User: What chemical problem does this site on the SRPBCC family protein from Dermacoccus pose?

Advisor: A binder must cover a largely nonpolar surface of strands, loops and helix while accommodating scattered polar groups. Every structure and binding outcome here is computed, not measured.

User: Here is the target: MGRAGFAFRIDTALAPHEAWRRVVDVSAHGEVVPFTTGHGPAPEDAVVGSRYVARTRLGPLGFDDVMVVREIEAGRRVVFEKVGRLLGGVVTVEITPVRRAAGPDGERGLDGGAQVVWAQSITLPWVPVRLRPVAAVVTCAAAPAIGAGYRRVVTKLLDPHR

And the starting binder, 74 residues long: LKILRLILVQIFLQFAYAYFLGGDDDPEESIKKFKDLLESVVDFYKEISDDEDEIKIVKSMVKAYYKAFKKANQ

Modelled complex:
């Protein structure tokens, strides 16, 4: 049984450092994720063990998605582990510099651009142990489409014209 | 317990939002499908709870997610 999760690749005209900064700057993710604000240290201050919280609120109701940095390499890589009670999993982001000739329409950002690979596993720690195999099957079946939607959101985050 | 059910609905709506956003349908069809799901969520919640305050919260959540989804597909 495969683990529930998704992965995708985004090419961006952003320089690798800027793409990485936007990924780590959890406080800015609220612009692309509904009803969510991010909290944690600035990307410049992020280290292994840094704690980030994506706080989703709608009126008096909400939940926290708590993440801890497990691996970090500025401009190249970050690994977050979700450690909250409701949402679990690991997010791995790897960034590779891309060197390209200018495109047909004169776009030059690709000479300093980046390829971003995003991989994320999904676990639901609140699910009783007896039901976890069922939850895993359902999550596995839904994960590719959830990942496609997440890809659209992250593409907006990494849009150089934001 | 009641708060947990409401939080689980919100988490479900968050995943459903991503699910339908990632579909290959054109924007109008995606919006229609998401709206149909949102109506079903309200109906389902009424089957498991008779608490009017909880139902109002679910309806409010659904409205907020619908507005956010339409905006995301503009």
């Amino acid at each position: 049984m495969g683990r529930a999760g998704f992965a995708f690749r985004i090419d961006t005209a952003l320089a690798p450092h800027e793409a990485w900064r936007r990924v780590v700057d959890v406080s800015a993710h609220g612009e692309v994720v509904p009803f969510t604000t991010g909290h944690g240290p600035a990307p410049e201050d992020a280290v292994v063990g840094s704690r980030y919280v994506a706080r989703t609120r709608l009126g008096p109701l909400g939940f926290d998605d708590v993440m801890v940095v497990r691996e970090i390499e500025a401009g190249r890589r970050v690994v977050f582990e979700k450690v909250g009670r409701l949402l679990g999993g690991v997010v791995t982001v790897e960034i590779t510099p891309v060197r390209r000739a200018a495109g047909p329409d004169g776009e030059r950002g690709l000479d300093g651009g980046a390829q971003v690979v995003w991989a994320q596993s999904i676990t639901l720690p609140w699910v009783p142990v007896r039901l976890r195999p069922v939850a895993a099957v359902v999550t596995c079946a839904a994960a590719p489409a959830i990942g496609a939607g997440y890809r659209r959101v992250v593409t907006k985050l990494l849009d150089p014209h934001r | 317990l009641k708060i947990l059910r409401l939080i689980l609905v919100q988490i479900f709506l968050q995943f459903a939002y991503a699910y339908f956003l990632g579909g290959d349908d054109d924007p109008e069809e995606s919006i229609k499908k998401f709206k149909d799901l949102l109506e079903s969520v309200v109906d389902f919640y009424k089957e498991i709870s008779d608490d009017e305050d909880e139902i109002k919260i679910v309806k409010s959540m659904v409205k907020a997610y619908y507005k956010a989804f339409k905006k995301a597909n503009q």

How do they meet?

Advisor: The binder's first helix runs past target L61, F63, P34 and W126, the following loop reaches R152, and its third helix covers F35 and L58. Each round is compared with the template, the best design so far.

User: Is binding worse or better with Y17->V and L21->T?

Advisor: Far worse, in the prediction. Binder Y17 rests against target P34, while loop residue L21 touches R152 and hydrogen-bonds to it through its backbone. The variant has no reliable placement, so the shorter side chains' contacts are unknown.

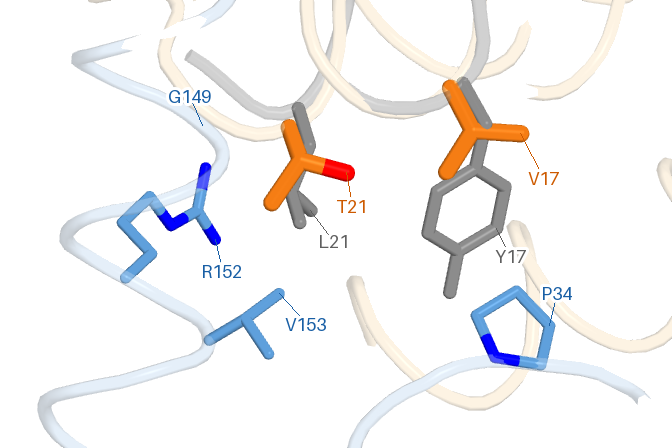
Y17->V and L21->T overlaid on the earlier pose near target P34 and R152, with old side chains gray, new ones orange and target residues blue. In every panel, a dashed line is a polar contact in that particular model; the description keeps to bonds found in a majority of the models.

User: Summarise the consequence of Q10->E with G22->E.

Advisor: Greatly reduced predicted binding. Binder Q10, in the first helix, lies against target F63; loop residue G22 grazes A145, A148 and G149. Charges beside these nonpolar patches may be costly, but no dependable pose emerges to show it.

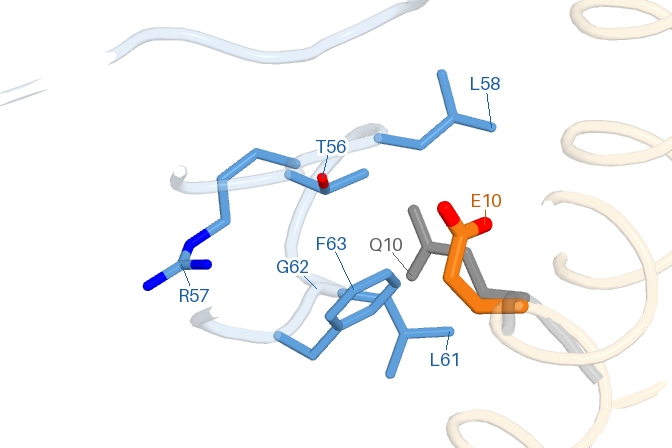
Q10->E overlaid on the earlier pose near target L58, L61 and F63.

User: Are L8->K and Y65->S likely to make the binder stickier?

Advisor: No, likely far less sticky. Binder L8 meets target W126, and third-helix Y65 covers F35 and L58. Both replacements sacrifice hydrophobic surface, a plausible cause, though the variant's placement is uncertain.

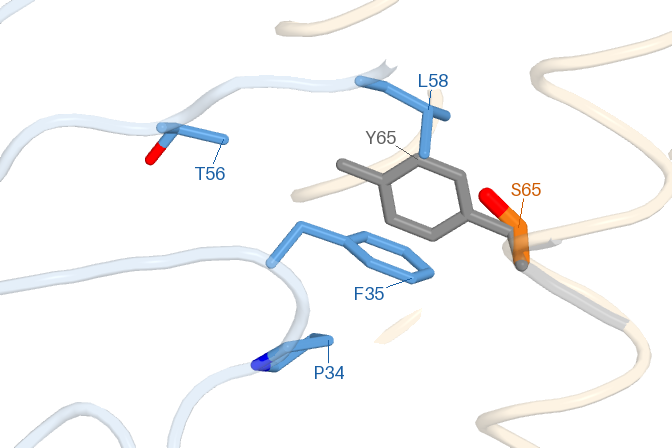
Y65->S overlaid on the earlier pose near target F35 and L58.

User: After I3->R and L4->F, does the binder attach better?

Advisor: Yes, it is predicted to attach better, and this becomes the template. Early in the first helix, R3 only brushes target L61, as I3 does. L4 has no steady partner, whereas F4 reaches target loop residues L86 and W126, although binder I7 loses L61. The larger ring probably helps, but neither replacement is tested alone.

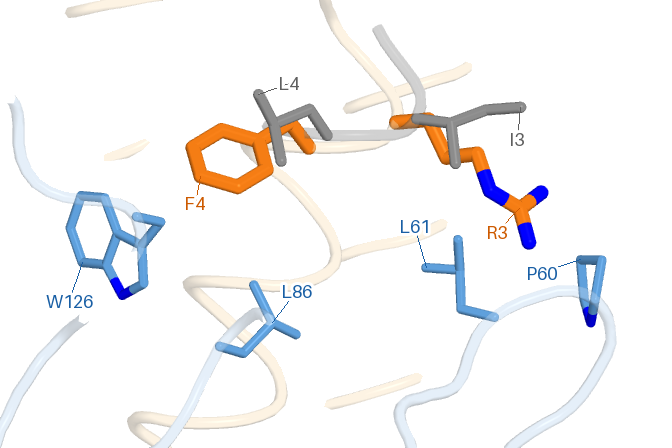
I3->R and L4->F near target L61, L86 and W126.

User: Is the L21->W, A72->Y variant worse than the template?

Advisor: Yes, it is predicted to be worse. Binder W21 keeps the backbone bond to target R152 and the K156 contact, adding packing against R152 and V153. Third-helix position 72 has no steady contact either way. These contacts don't explain the loss.

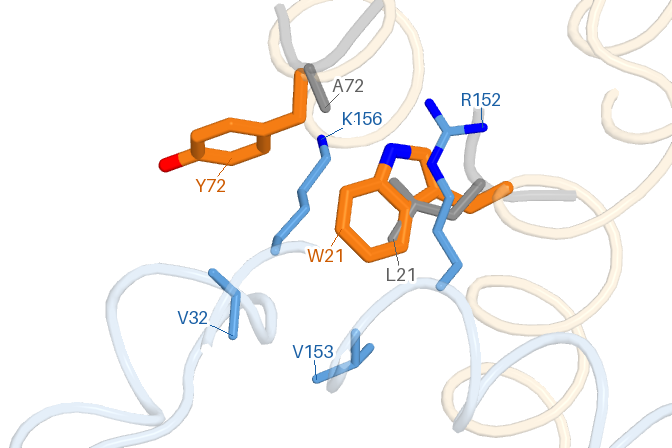
L21->W and A72->Y, with target R152, V153 and K156.

User: Worse or better with L21->D and Y65->F?

Advisor: Far worse by prediction, with no trustworthy pose. Binder L21 lies against target K156, and Y65 against P34, F35 and L58. Aspartate trades a nonpolar side chain for a charge, and phenylalanine drops a hydroxyl; either could contribute.

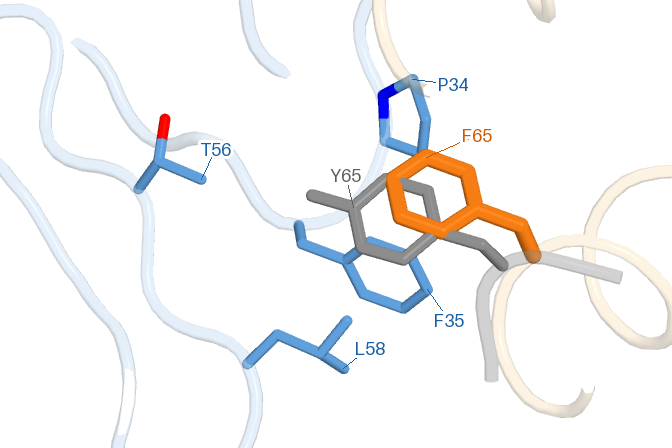
Y65->F near target P34, F35 and L58.

User: What is the consequence of Y19->K?

Advisor: Sharply reduced computed binding. Late in the first helix, binder Y19 lies against target A145 and makes a backbone hydrogen bond to R152. K19 loses both, merely skimming G149 and R152, and a new bond from binder R3 to target P60's backbone fails to compensate. A positive charge near R152 is probably unwelcome.

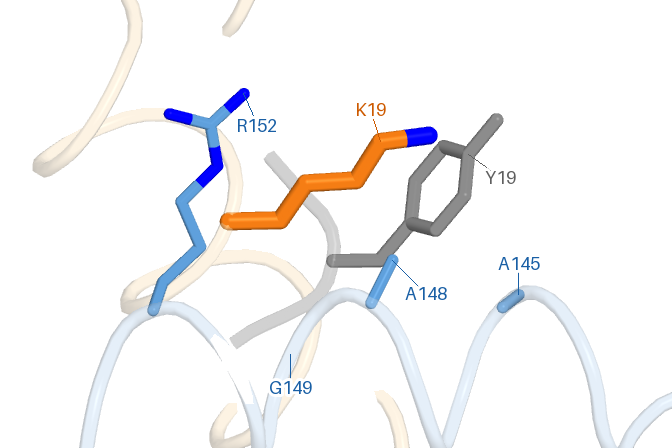
Y19->K near target A145, G149 and R152.

User: Do Q14->N and Y65->F make it stickier?

Advisor: No, likely less sticky. Midway along the first helix, binder Q14 hydrogen-bonds to target T36 and P34's backbone, and touches P34 and F63. The shorter N14 only grazes T56 and F63. F65 retains F35 and L58 but loses P34, so both positions give something up.

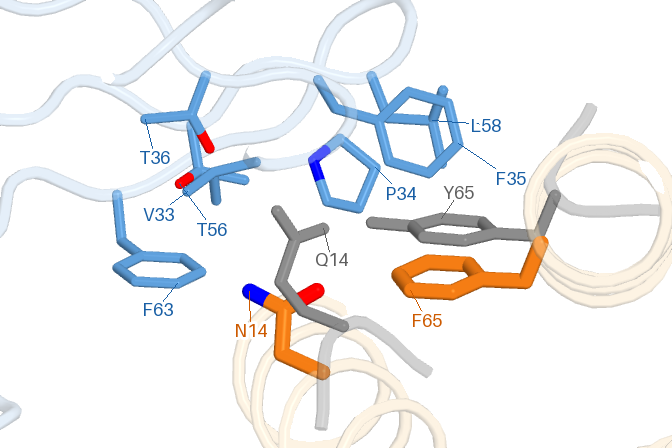
Q14->N and Y65->F near target P34, F35, T36 and F63.

User: Does it attach better after L8->P?

Advisor: No, it is predicted to attach less well. Binder P8 still touches target W126, and binder A18 gains Y150, so the contacts offer no explanation. Proline lacks a backbone NH and may disturb the first helix.

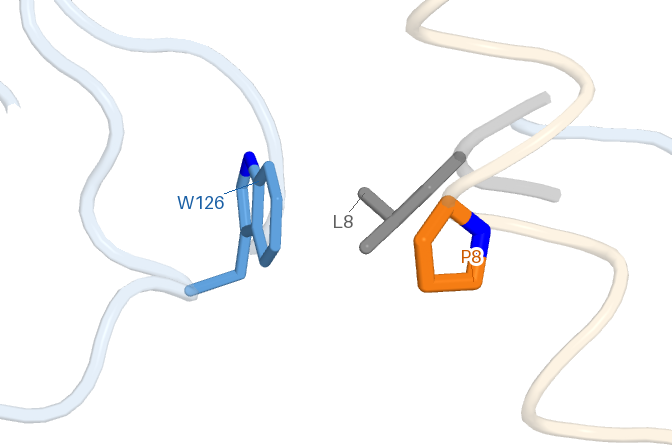
L8->P beside target W126.

User: Is the L21->M variant worse than the template?

Advisor: Yes, the prediction is worse. Binder M21 preserves the backbone bond to target R152, but its side chain lies against R152 instead of K156. Losing K156 may matter here.

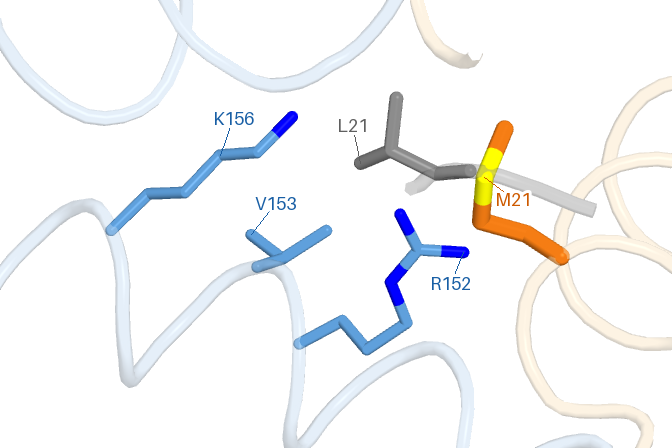
L21->M near target R152, V153 and K156.

User: Is binding worse or better with Y17->K and L21->I?

Advisor: Predicted to be far worse. The binder loses the ring covering target P34, and its residue beside K156 now branches nearer the backbone. Without a credible pose, neither can be singled out.

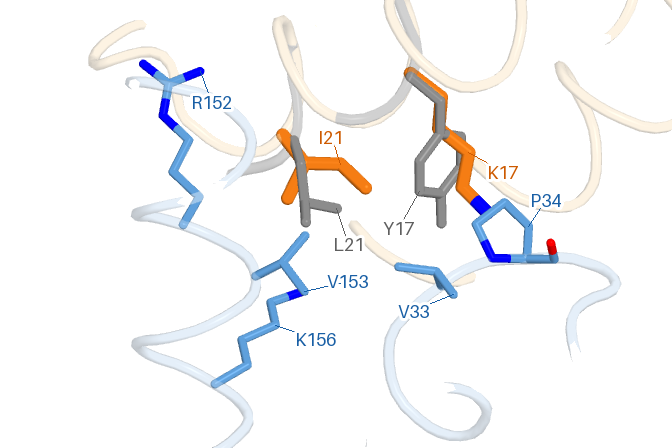
Y17->K and L21->I overlaid on the earlier pose near target P34, R152 and K156.

User: Summarise the effect of Q10->L.

Advisor: Enhanced predicted binding, making this the template. Binder Q10 touches target L61 and F63 and hydrogen-bonds to G62's backbone. L10 gives up that bond but nestles among T56, L58, L61, G62 and F63. On this mostly nonpolar strand surface, burying leucine apparently outweighs the lost bond.

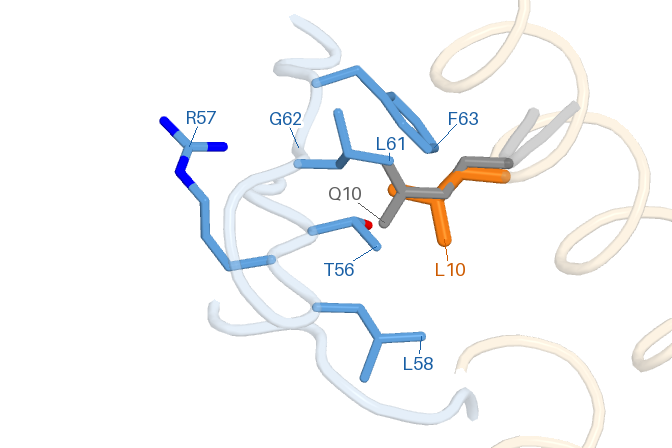
Q10->L among target T56, L58, L61, G62 and F63.

User: Are Q14->N and G22->P likely to make it stickier?

Advisor: Yes, likely stickier, and both enter the template. Binder N14 keeps Q14's hydrogen bond to target T56 and gains V33, while giving up P34, T36 and F63. Binder F15 gains target Y150, and L21 adds packing against R152. Neither G22 nor P22 makes steady contact, but proline may stiffen the loop. N14 appeared earlier in a losing pair, so its own contribution is unclear.

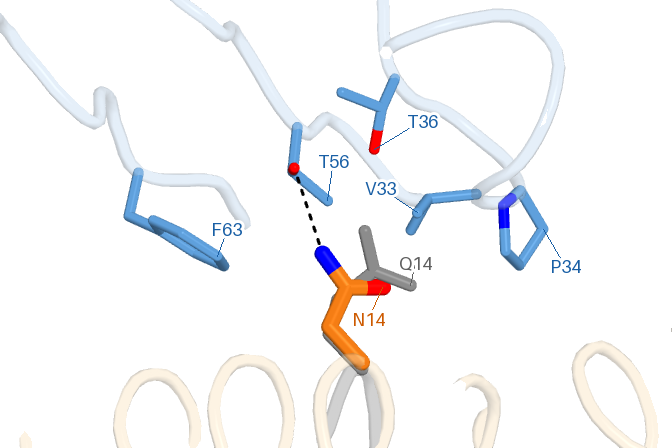
Q14->N near target V33, P34, T36 and T56.

User: Does it attach better after I7->T?

Advisor: No, about as before in the prediction, so the template stays. Either residue at this first-helix position only skims target L61, G62, F63 and L86, which may explain the tolerance. Binder F4 loses L86 without evident cost.

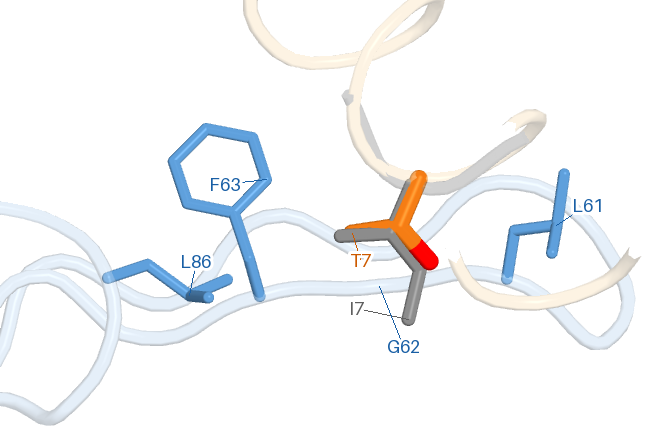
I7->T near target L61, F63 and L86.

User: Is the A18->F, L21->Y variant worse than the template?

Advisor: Yes, it is modelled as worse. First-helix A18 faces target G149; F18 also reaches V32, V33, P34 and V153. Binder Y21 keeps K156 and the backbone bond to R152 but loses packing against R152. The rings may crowd the site, though the contacts don't establish that.

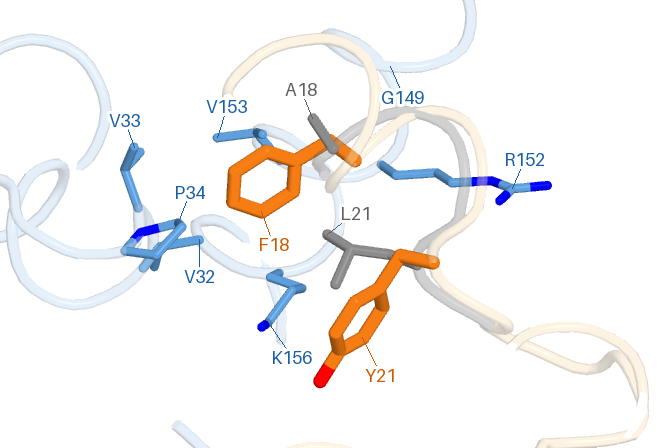
A18->F and L21->Y near target P34, G149, R152 and K156.

User: Worse or better with Y19->T and L21->M?

Advisor: Neither; predicted binding is about unchanged, and the template stands. Binder T19 loses target A148 but keeps A145 and the R152 bond, adding a hydrogen bond to A145's backbone. M21 matches leucine's contacts, now including K156. Binder N14, F15 and A68 gain target F63, L87 and P34 respectively. A ring at position 19 seems dispensable here.

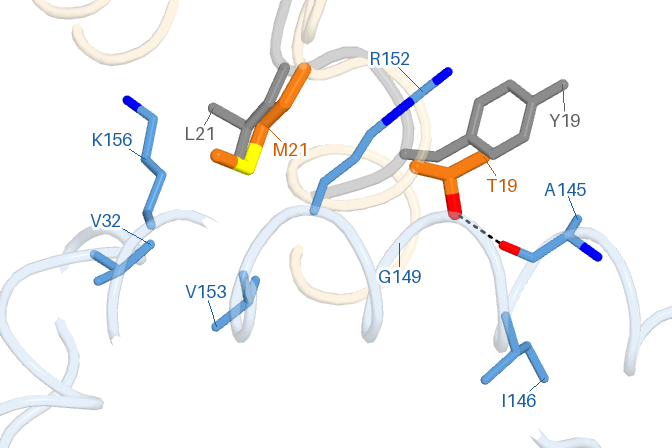
Y19->T and L21->M near target A145, R152 and K156.

User: And the consequence of I7->T with L21->M?

Advisor: Essentially unaltered predicted binding, so neither is kept. Binder T7 remains peripheral, and M21 again holds target R152 and K156, perhaps why methionine is tolerated on this template. Binder N14 exchanges its T56 bond for contact with F63.

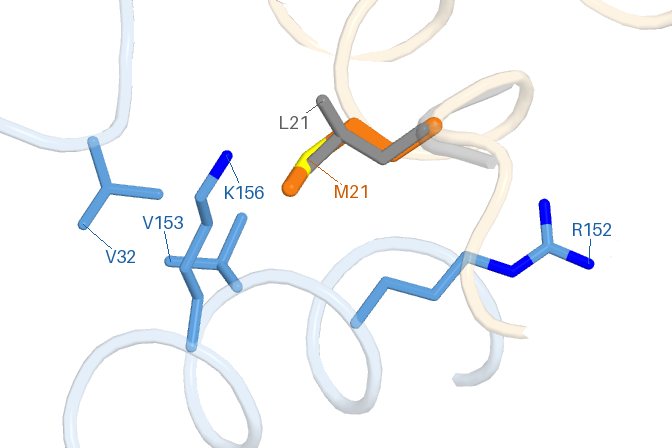
L21->M near target R152, V153 and K156.

User: Which design is best overall?

Advisor: The one carrying I3->R, L4->F, Q10->L, Q14->N and G22->P, predicted to bind far better than the start, with a confidently modelled interface: LKRFRLILVLIFLNFAYAYFLPGDDDPEESIKKFKDLLESVVDFYKEISDDEDEIKIVKSMVKAYYKAFKKANQ

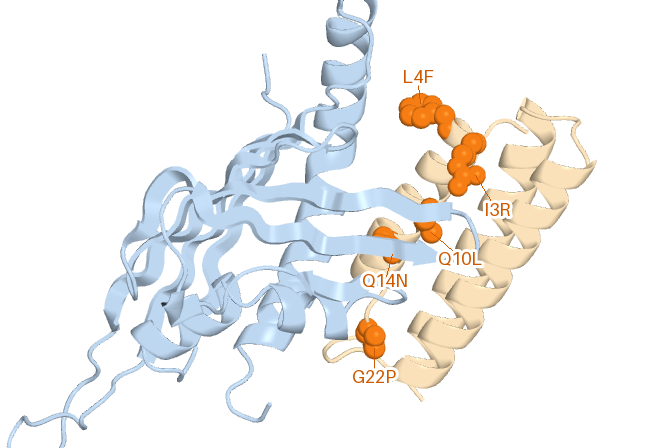
The final complex, with the target pale blue, the binder pale orange and side chains differing from the start as orange spheres.

User: What does this target want from a binder?

Advisor: The predictions favor a largely hydrophobic helical face. The clearest preference is leucine at binder position 10, against target L58, L61 and F63. They also support F4 by target L86 and W126, L8 by W126, Y17 on P34, a small A18 facing G149, and Y65 over F35 and L58, though most of that evidence comes from paired replacements.

Binder positions 19 and 21 anchor to target R152 through backbone hydrogen bonds, with tyrosine or threonine at 19, and leucine or, depending on the template, methionine at 21. The best design also has a polar N14 bonding to target T56 and proline at 22, while position 7 tolerates threonine.

The predictions disfavor lysine at 19 and proline at 8. Less certainly, they argue against charges at 8, 10, 17 and 21, and bulky rings at 18 and 21, even where those rings add contacts.